# Nanobody mutations against a bacterial Xre/MbcA/ParS-like antitoxin

The target was a bacterial antitoxin, an Xre/MbcA/ParS-like toxin-binding domain-containing protein.

Target sequence: MQINHICCSELQLEHELNMFFNNDKAQLDEWLDTPIPRLNGQCPRALLFIEEGRSELLTVLQEMRFGETA

Starting nanobody, numbered sequentially: QVQLVETGGGLVQAGGSLRLSCAASGNISSITATGWFRQAPGKQRELVAAISSSGRSDYADSVKGRFTISRDNTKGSVYLQMNSLKPEDTAVYYCAALSGHTIGISIAYWGRGTQVTVSS

Here is the predicted structure of the unmutated complex.
Amino acid sequence: MQINHICCSELQLEHELNMFFNNDKAQLDEWLDTPIPRLNGQCPRALLFIEEGRSELLTVLQEMRFGETA
Amino acid sequence: QVQLVETGGGLVQAGGSLRLSCAASGNISSITATGWFRQAPGKQRELVAAISSSGRSDYADSVKGRFTISRDNTKGSVYLQMNSLKPEDTAVYYCAALSGHTIGISIAYWGRGTQVTVSS
């Protein structure tokens, strides 16, 4: 029995990524491999391995979309 | 399905070196990135290094300049060369792979882990 299928945060993150990059897979892939200072120089792709990383990446996208409230 | 097996862990003196290997089997053509994570007792699992299918590497700041991740494209194996080891590197090291063949962004597969112990 496969219990570790795609969780809700993965689907939400996929939706937000596709919306942010206008379904442009090439731009998405390039961004996933681009170091981000907000992530201490890590690439977004490196955050996809664990749930905490996926949640952090979703927060980063929300900051980028709405212009960090600070 | 992807299965991952780590080898190369063990006991080593501070300043020494170890080379970890991650052998992947199953649907390995779908792997978009492979990484090494570590977890010391009572700590959260942390990224050590990752390498994408395009060859981009990422490292934790605590290991930059000491650890090198690499991939053998012929075998599909991923390696972590660990030099200048310190007692704080003591942890269980896990290999992880991201698969992107589903409709989701990725599914992470994990190995069972290998113990690395660095004595002073």
């Amino acid at each position: 029995m496969q219990i570790n299928h795609i969780c809700c945060s993965e689907l939400q993150l996929e939706h937000e990524l596709n919306m942010f990059f206008n379904n442009d897979k090439a731009q998405l892939d390039e961004w996933l491999d681009t170091p981000i200072p907000r992530l201490n120089g890590q690439c977004p792709r490196a955050l996809l391995f664990i749930e905490e990383g996926r949640s952090e990446l979703l927060t980063v996208l929300q900051e980028m979309r709405f212009g960090e409230t600070a | 399905q992807v299965q991952l097996v780590e080898t190369g862990g063990g006991l080593v003196q501070a300043g020494g070196s170890l080379r970890l290997s991650c052998a992947a089997s199953g649907n390995i053509s779908s792997i978009t990135a492979t990484g090494w994570f570590r977890q010391a007792p009572g700590k959260q699992r942390e990224l050590v290094a990752a390498i994408s299918s395009s060859g981009r590497s990422d490292y934790a700041d605590s290991v930059k300049g000491r650890f090198t991740i690499s991939r053998d494209n012929t075998k599909g194996s991923v390696y972590l060369q660990m030099n200048s080891l310190k007692p704080e590197d003591t942890a269980v090291y896990y290999c992880a792979a991201l698969s992107g063949h589903t409709i989701g962004i990725s599914i992470a597969y994990w190995g069972r882990g290998t113990q690395v112990t660095v004595s002073s």

All structures and outcomes here are a model's predictions, not laboratory measurements.

## Design 1: S to M at position 54, L to E at position 98

This pair was expected to hurt relative to the starting nanobody, the first incumbent, and gave no reliable pose. In CDR2, S54 had only grazed target D33, while CDR3's L98 had packed against target L48 and F49. Placing a charge against that hydrophobic patch was plausibly costly.

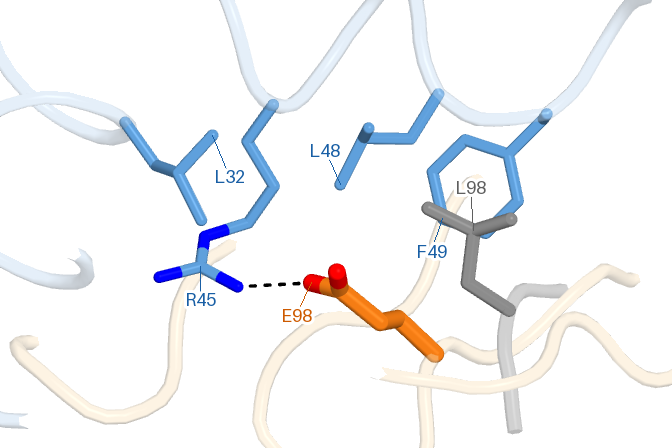
Binder E98 with target L48 and F49, showing the old side chain in gray, the new in orange and target residues in blue. Each close-up shows one of several predicted models, with close polar atoms joined by dashes; the text goes by what most predictions agree on, which may be fewer bonds.

## Design 2: S to D at position 54, S to H at position 106

The predicted effect was negative, and the binder's placement became uncertain. Binder D54 may have repelled target D33. CDR3's S106 had only brushed target E10 and L48, so its contacts explained little.

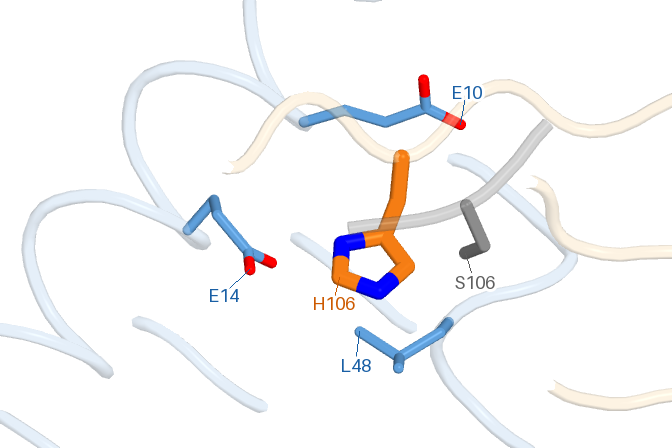
The mutation to H106, with target E10, E14 and L48.

## Design 3: R to T at position 56, A to S at position 97

A weaker binder was expected, with no dependable pose. CDR2's R56 had rested on target P35 and C43, and CDR3's A97 had skimmed target F49. Small polar replacements may have suited these nonpolar neighbours poorly.

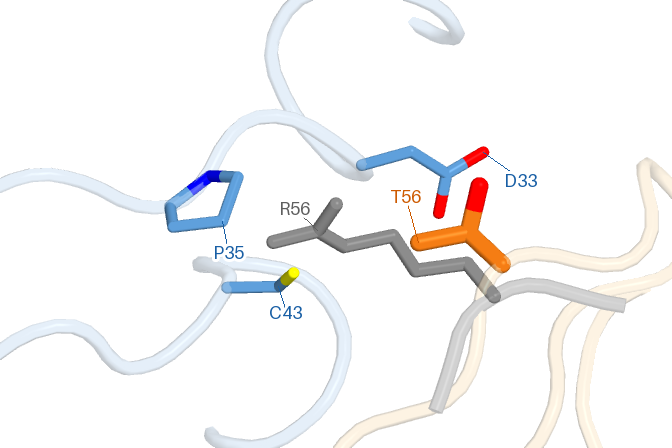
The mutation to T56, with target D33, P35 and C43.

## Design 4: G to N at position 35, L to R at position 98, I to V at position 105

These mutations were expected to hurt badly, and the pose was unresolved. Binder G35 (CDR1) had bordered target F49, and I105 (CDR3) had packed on target E14. Like glutamate, R98 put a charge where leucine had met L48 and F49, suggesting a preference for nonpolar side chains there.

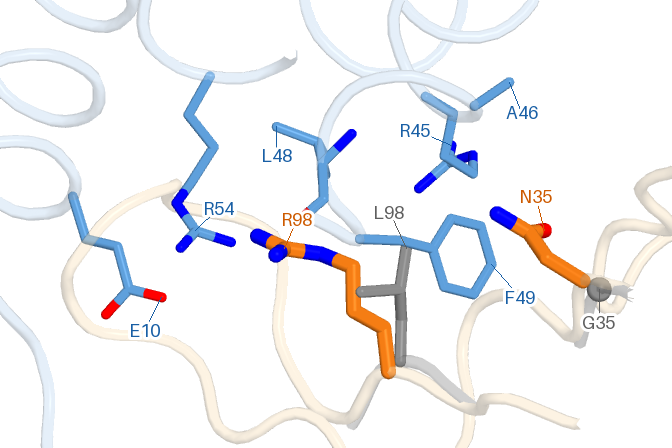
Binder R98 and N35, overlaid on the incumbent's pose, with target L48 and F49.

## Design 5: S to T at position 54, R to N at position 56

The incumbent stayed, as the predicted effect was negative. No clear pose emerged. Binder T54 was a modest change near target D33, while N56 again offered target P35 and C43 a shorter polar group, a possible mismatch.

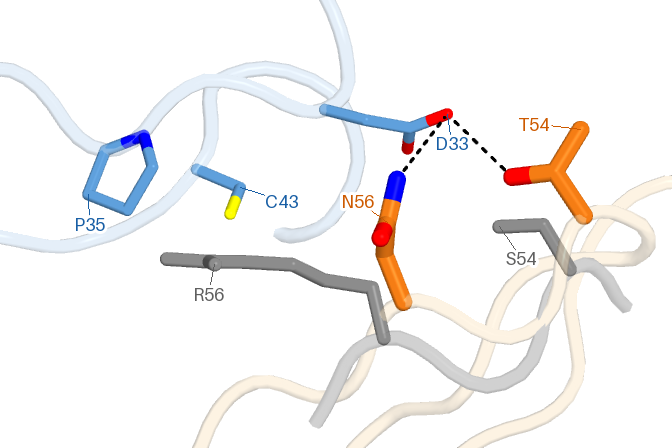
The mutations to N56 and T54, with target D33, P35 and C43.

## Design 6: A to K at position 50, A to W at position 96

This was expected to be a much weaker binder, and the model could not place it reliably. Binder A96 (CDR3) had packed on target F49, with A50 (CDR2) at the ring's margin. Long or bulky replacements probably crowded the space that received it.

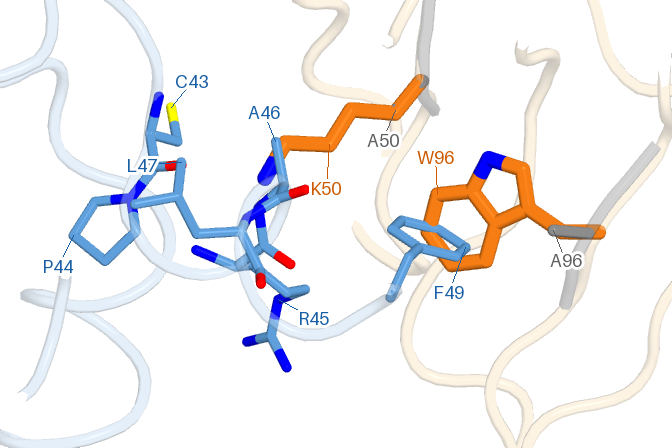
Binder W96 and K50, overlaid on the incumbent's pose, with target A46 and F49.

## Design 7: S to G at position 54, A to L at position 108

The pair was expected to hurt, leaving the pose in doubt. Glycine removed the binder's hydroxyl near target D33 and may have loosened CDR2. CDR3's A108 had packed on target F49, where leucine perhaps lacked room.

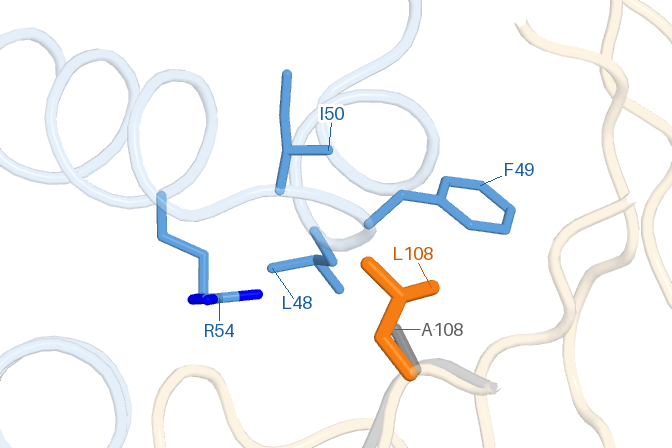
Binder L108, overlaid on the incumbent's pose, with target L48, F49 and I50.

## Design 8: R to I at position 56, D to S at position 58

The predicted effect was positive, and this design became the incumbent. In CDR2, I56 kept the packing on target C43 but lost P35. S58 gave up aspartate's packing on target Q42 and C43 while preserving the hydrogen bond to C43's backbone.

Elsewhere, binder G104 gained a backbone hydrogen bond to target E14, and A108 stopped packing on F49. Compact, uncharged side chains may have seated CDR2 better, though neither mutation was tested alone.

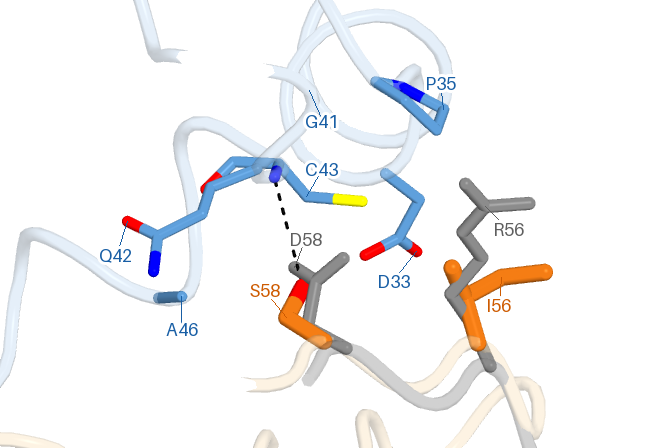
The mutations to S58 and I56, with target P35, Q42 and C43.

## Design 9: A to Y at position 33, G to R at position 104

Binding was expected to weaken. In CDR1, Y33 added target A46 to alanine's contacts with R45 and F49. In CDR3, R104 kept the backbone bond to target E14, packed against it and formed a salt bridge with E10, while I105 reached target L13.

However, framework F37 lost target I50, and binder S54 lost a hydrogen bond to target D33. The added bulk may have shifted the binder.

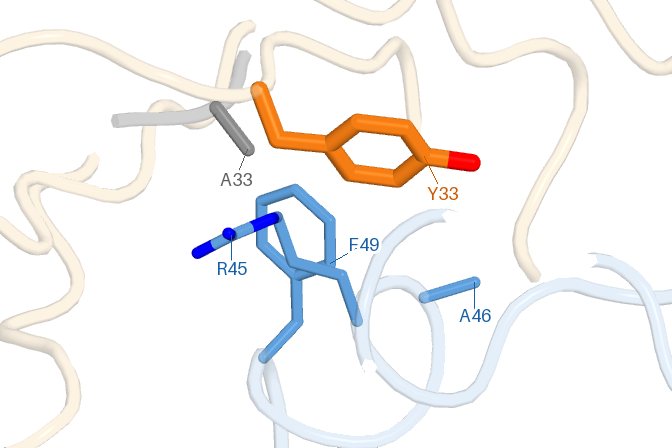
The mutation to Y33, with target R45, A46 and F49.

## Design 10: L to F at position 98, I to F at positions 103 and 105

The predicted effect was strongly negative, with no trustworthy pose. Binder I103 and I105 had lain loosely near target E14, and L98 against L48 and F49. Rigid aromatic rings may have overfilled the space around CDR3.

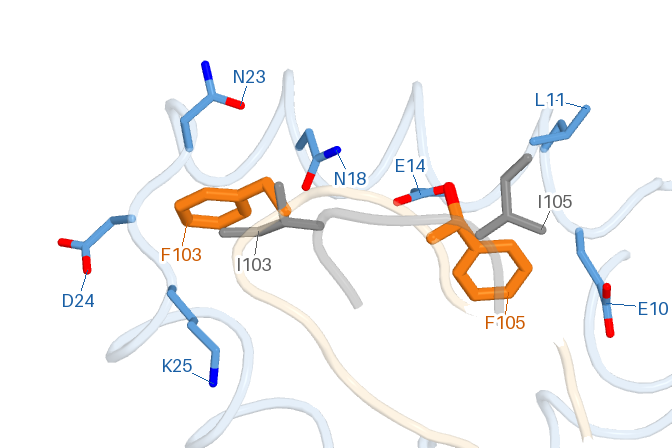
The mutations to F103 and F105, with target E10, L11 and E14.

## Design 11: S to T at position 52, S to V at position 54

These CDR2 mutations were expected to help and were carried forward. Binder S52 had hardly reached target D33 and R45, whereas T52 packed on both. V54 exchanged serine's hydrogen bond to D33 for packing. Small branched side chains apparently filled this edge better as a pair.

Binder I56 also regained target P35 and I105 met L13, although G104 lost its bond to E14.

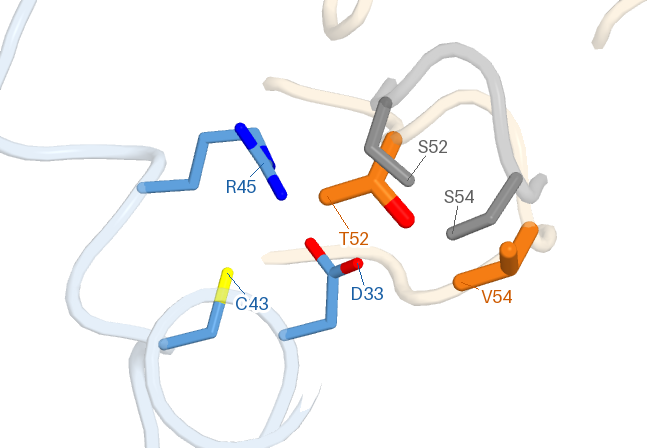
The mutations to T52 and V54, with target D33, C43 and R45.

## Design 12: T to K at position 32, T to M at position 34, I to D at position 103

A weaker binder was expected. In CDR1, K32 still packed on target R45, now pairing like charges, and M34 remained marginal to F49. Binder I103 had packed on target N23, K25 and L28, but D103 merely grazed E14 and K25. Lost packing and repulsion were both plausible costs.

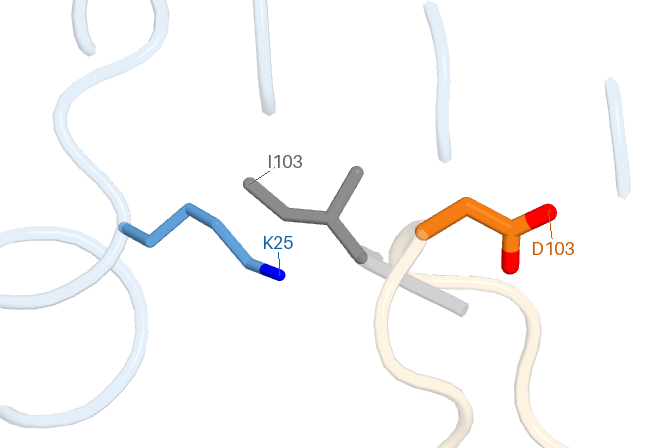
The mutation to D103, with the old binder overlaid on the new pose, beside target K25.

## Design 13: T to F at position 52, I to D at position 103

This combination was expected to hurt severely, and no firm pose remained. Phenylalanine was probably too large for binder T52's place against target D33 and R45. Aspartate again removed the hydrophobic side chain that had reached target L28.

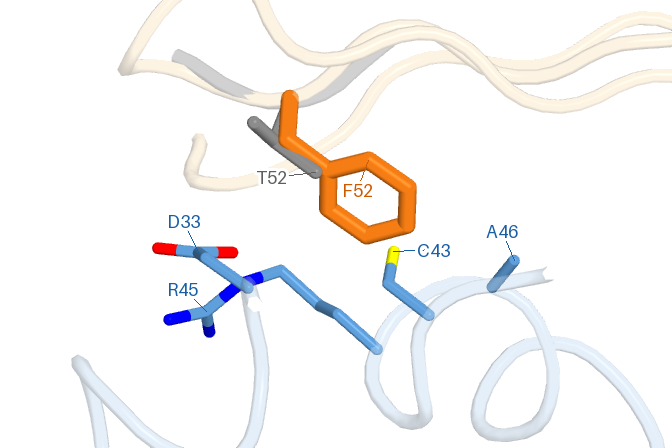
Binder F52, overlaid on the incumbent's pose, with target D33 and R45.

## Design 14: T to E at position 32, L to V at position 98

The predicted effect was sharply negative. Binder E32 kept its packing on target R45 and added a salt bridge, while V98 still touched L48 and F49. Yet binder S58 and Y59 lost their hydrogen bonds to target C43 and Q42. Shorter valine or the new charge pair may have pulled CDR2 out of register.

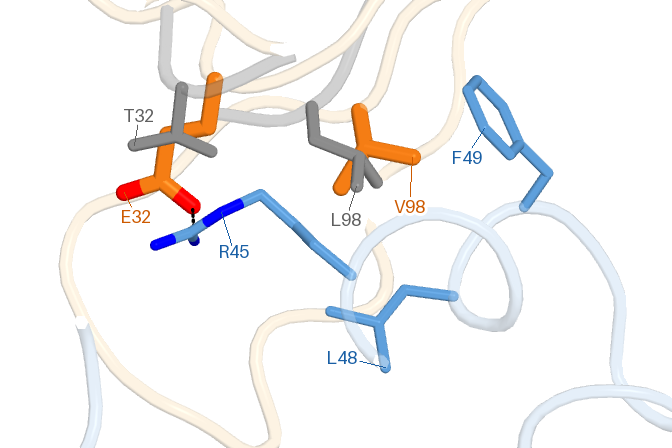
The mutations to V98 and E32, with target R45, L48 and F49.

## Design 15: A to Y at position 33, I to R at position 105

Far weaker binding was expected, and the pose was uncertain. Binder A33 had fitted against target R45 and F49, and I105 against L13 and E14. Tyrosine's second appearance in a losing design suggested limited room, though arginine may also have disrupted packing.

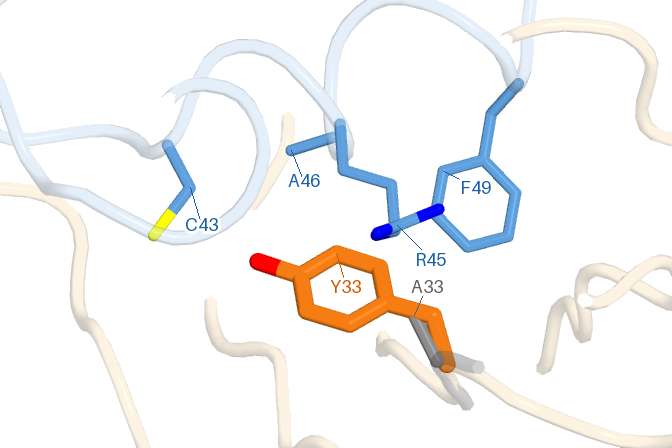
The mutation to Y33, with target R45, A46 and F49.

## Design 16: A to F at position 50, A to L at position 108

The pair was expected to hurt greatly and yielded no settled pose. Binder A50 had packed on target F49, with A108 just touching it. Enlarging these flanking positions again seemed to crowd the ring, even with hydrophobic replacements.

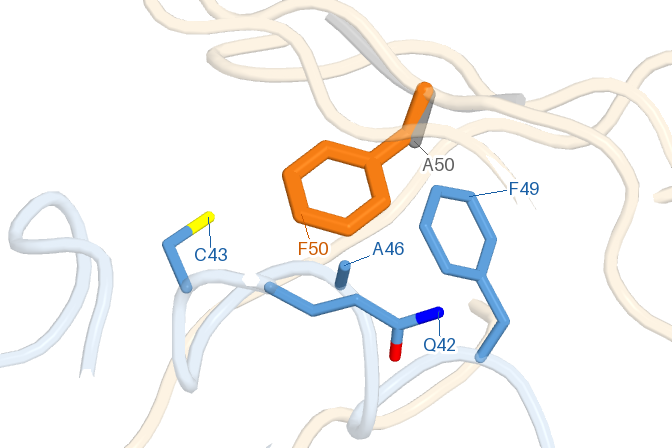
Binder F50, overlaid on the incumbent's pose, with target A46 and F49.

## Design 17: S to P at position 57, T to E at position 102, G to R at position 104

This design was expected to be a stronger binder and replaced the incumbent. Binder G104 had only skirted target L17, L28 and L48. R104 formed salt bridges with E10 and E14, also packing on E14 and bonding to it through the backbone. Binder I105 gained a backbone bond to E14, while I56 lost target C43.

CDR2's P57, like serine, made no lasting contact, and CDR3 position 102 moved from grazing target E14 to grazing K25. Charge pairing by R104 was the likeliest benefit, but it was never isolated and had not sufficed alongside Y33.

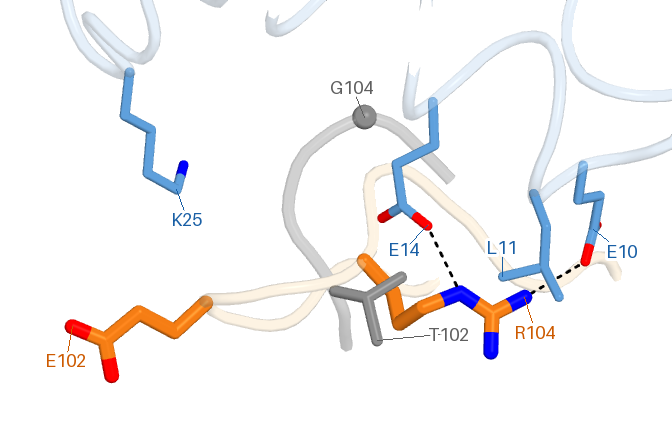
The mutations to R104 and E102, with the old binder overlaid on the new pose, beside target E10, E14 and K25.

## Design 18: S to D at position 58, Y to L at position 59, R to V at position 104

The predicted effect was heavily negative, with no credible pose. Valine could not reproduce R104's salt bridges to target E10 and E14. The CDR2 mutations may also have disturbed hydrogen bonding to target Q42 and C43, although D58 had bonded to C43 in the starting design.

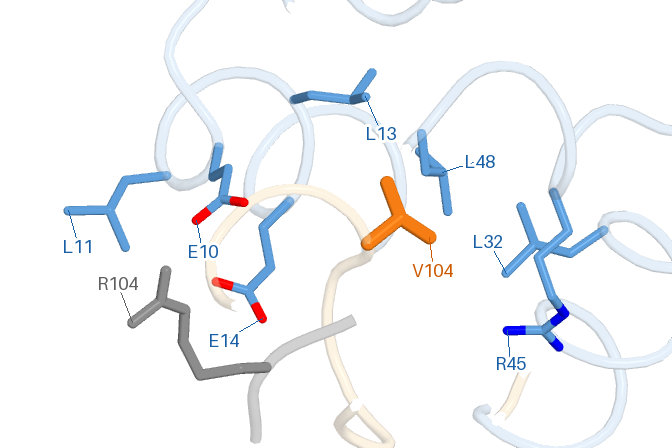
Binder V104, overlaid on the incumbent's pose, with target E10 and E14.

## Design 19: A to E at position 33, G to L at position 35

A far weaker binder was expected, and its position was unresolved. Binder A33 had packed on target R45 and F49, with G35 at the edge of F49. Glutamate might have paired with R45, but both mutations probably added bulk where little fitted.

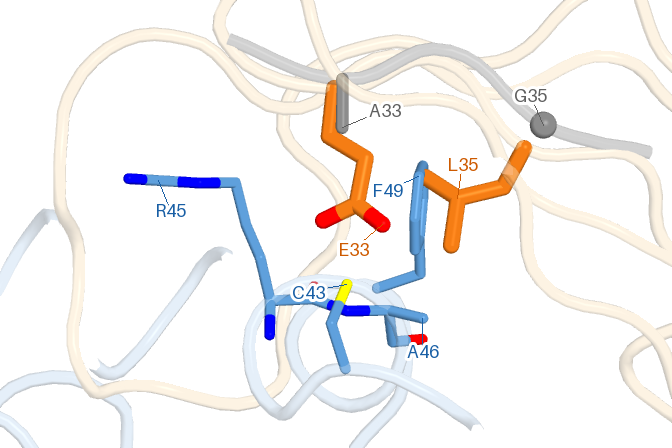
Binder E33 and L35, overlaid on the incumbent's pose, with target R45 and F49.

## The combined mutations

Design 17 was the best overall, carrying T52, V54, I56, P57, S58, E102 and R104. It had a confidently modelled interface and was expected to be a much stronger binder than the start.

Final sequence: QVQLVETGGGLVQAGGSLRLSCAASGNISSITATGWFRQAPGKQRELVAAITSVGIPSYADSVKGRFTISRDNTKGSVYLQMNSLKPEDTAVYYCAALSGHEIRISIAYWGRGTQVTVSS

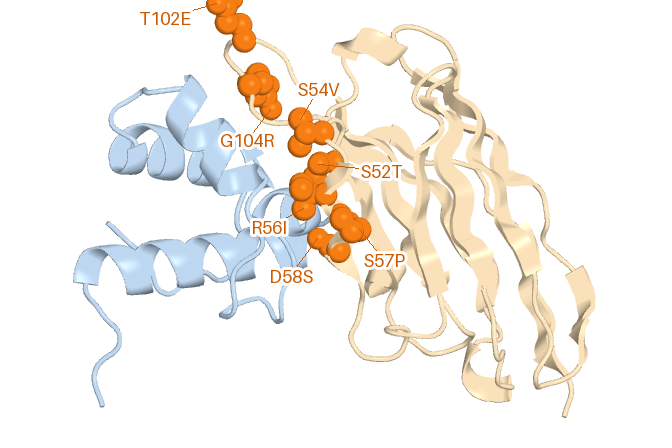
The whole final complex, with the target pale blue, the binder pale orange and the mutated side chains as orange spheres.

## What the predictions favored

The interface centered on target L48, F49 and I50. The predictions favored keeping L98 and framework F37 and W110 against this patch, with small residues at binder positions 33, 35, 50, 96 and 108 leaving room for F49.

In CDR2, they favored compact branched side chains at 52, 54 and 56 against target D33, R45 and P35. Binder S58 and Y59 supplied hydrogen bonds to target C43 and Q42, and framework K64 bonded to the backbone of target N40. In CDR3, they favored R104 facing target E10 and E14, with isoleucine retained at 103 and 105.

Designs with extra bulk around F49, replacements for L98, aspartate at 103 or an aromatic ring at 52 fared worse, though always with accompanying mutations. New salt bridges did not rescue designs that lost contacts elsewhere.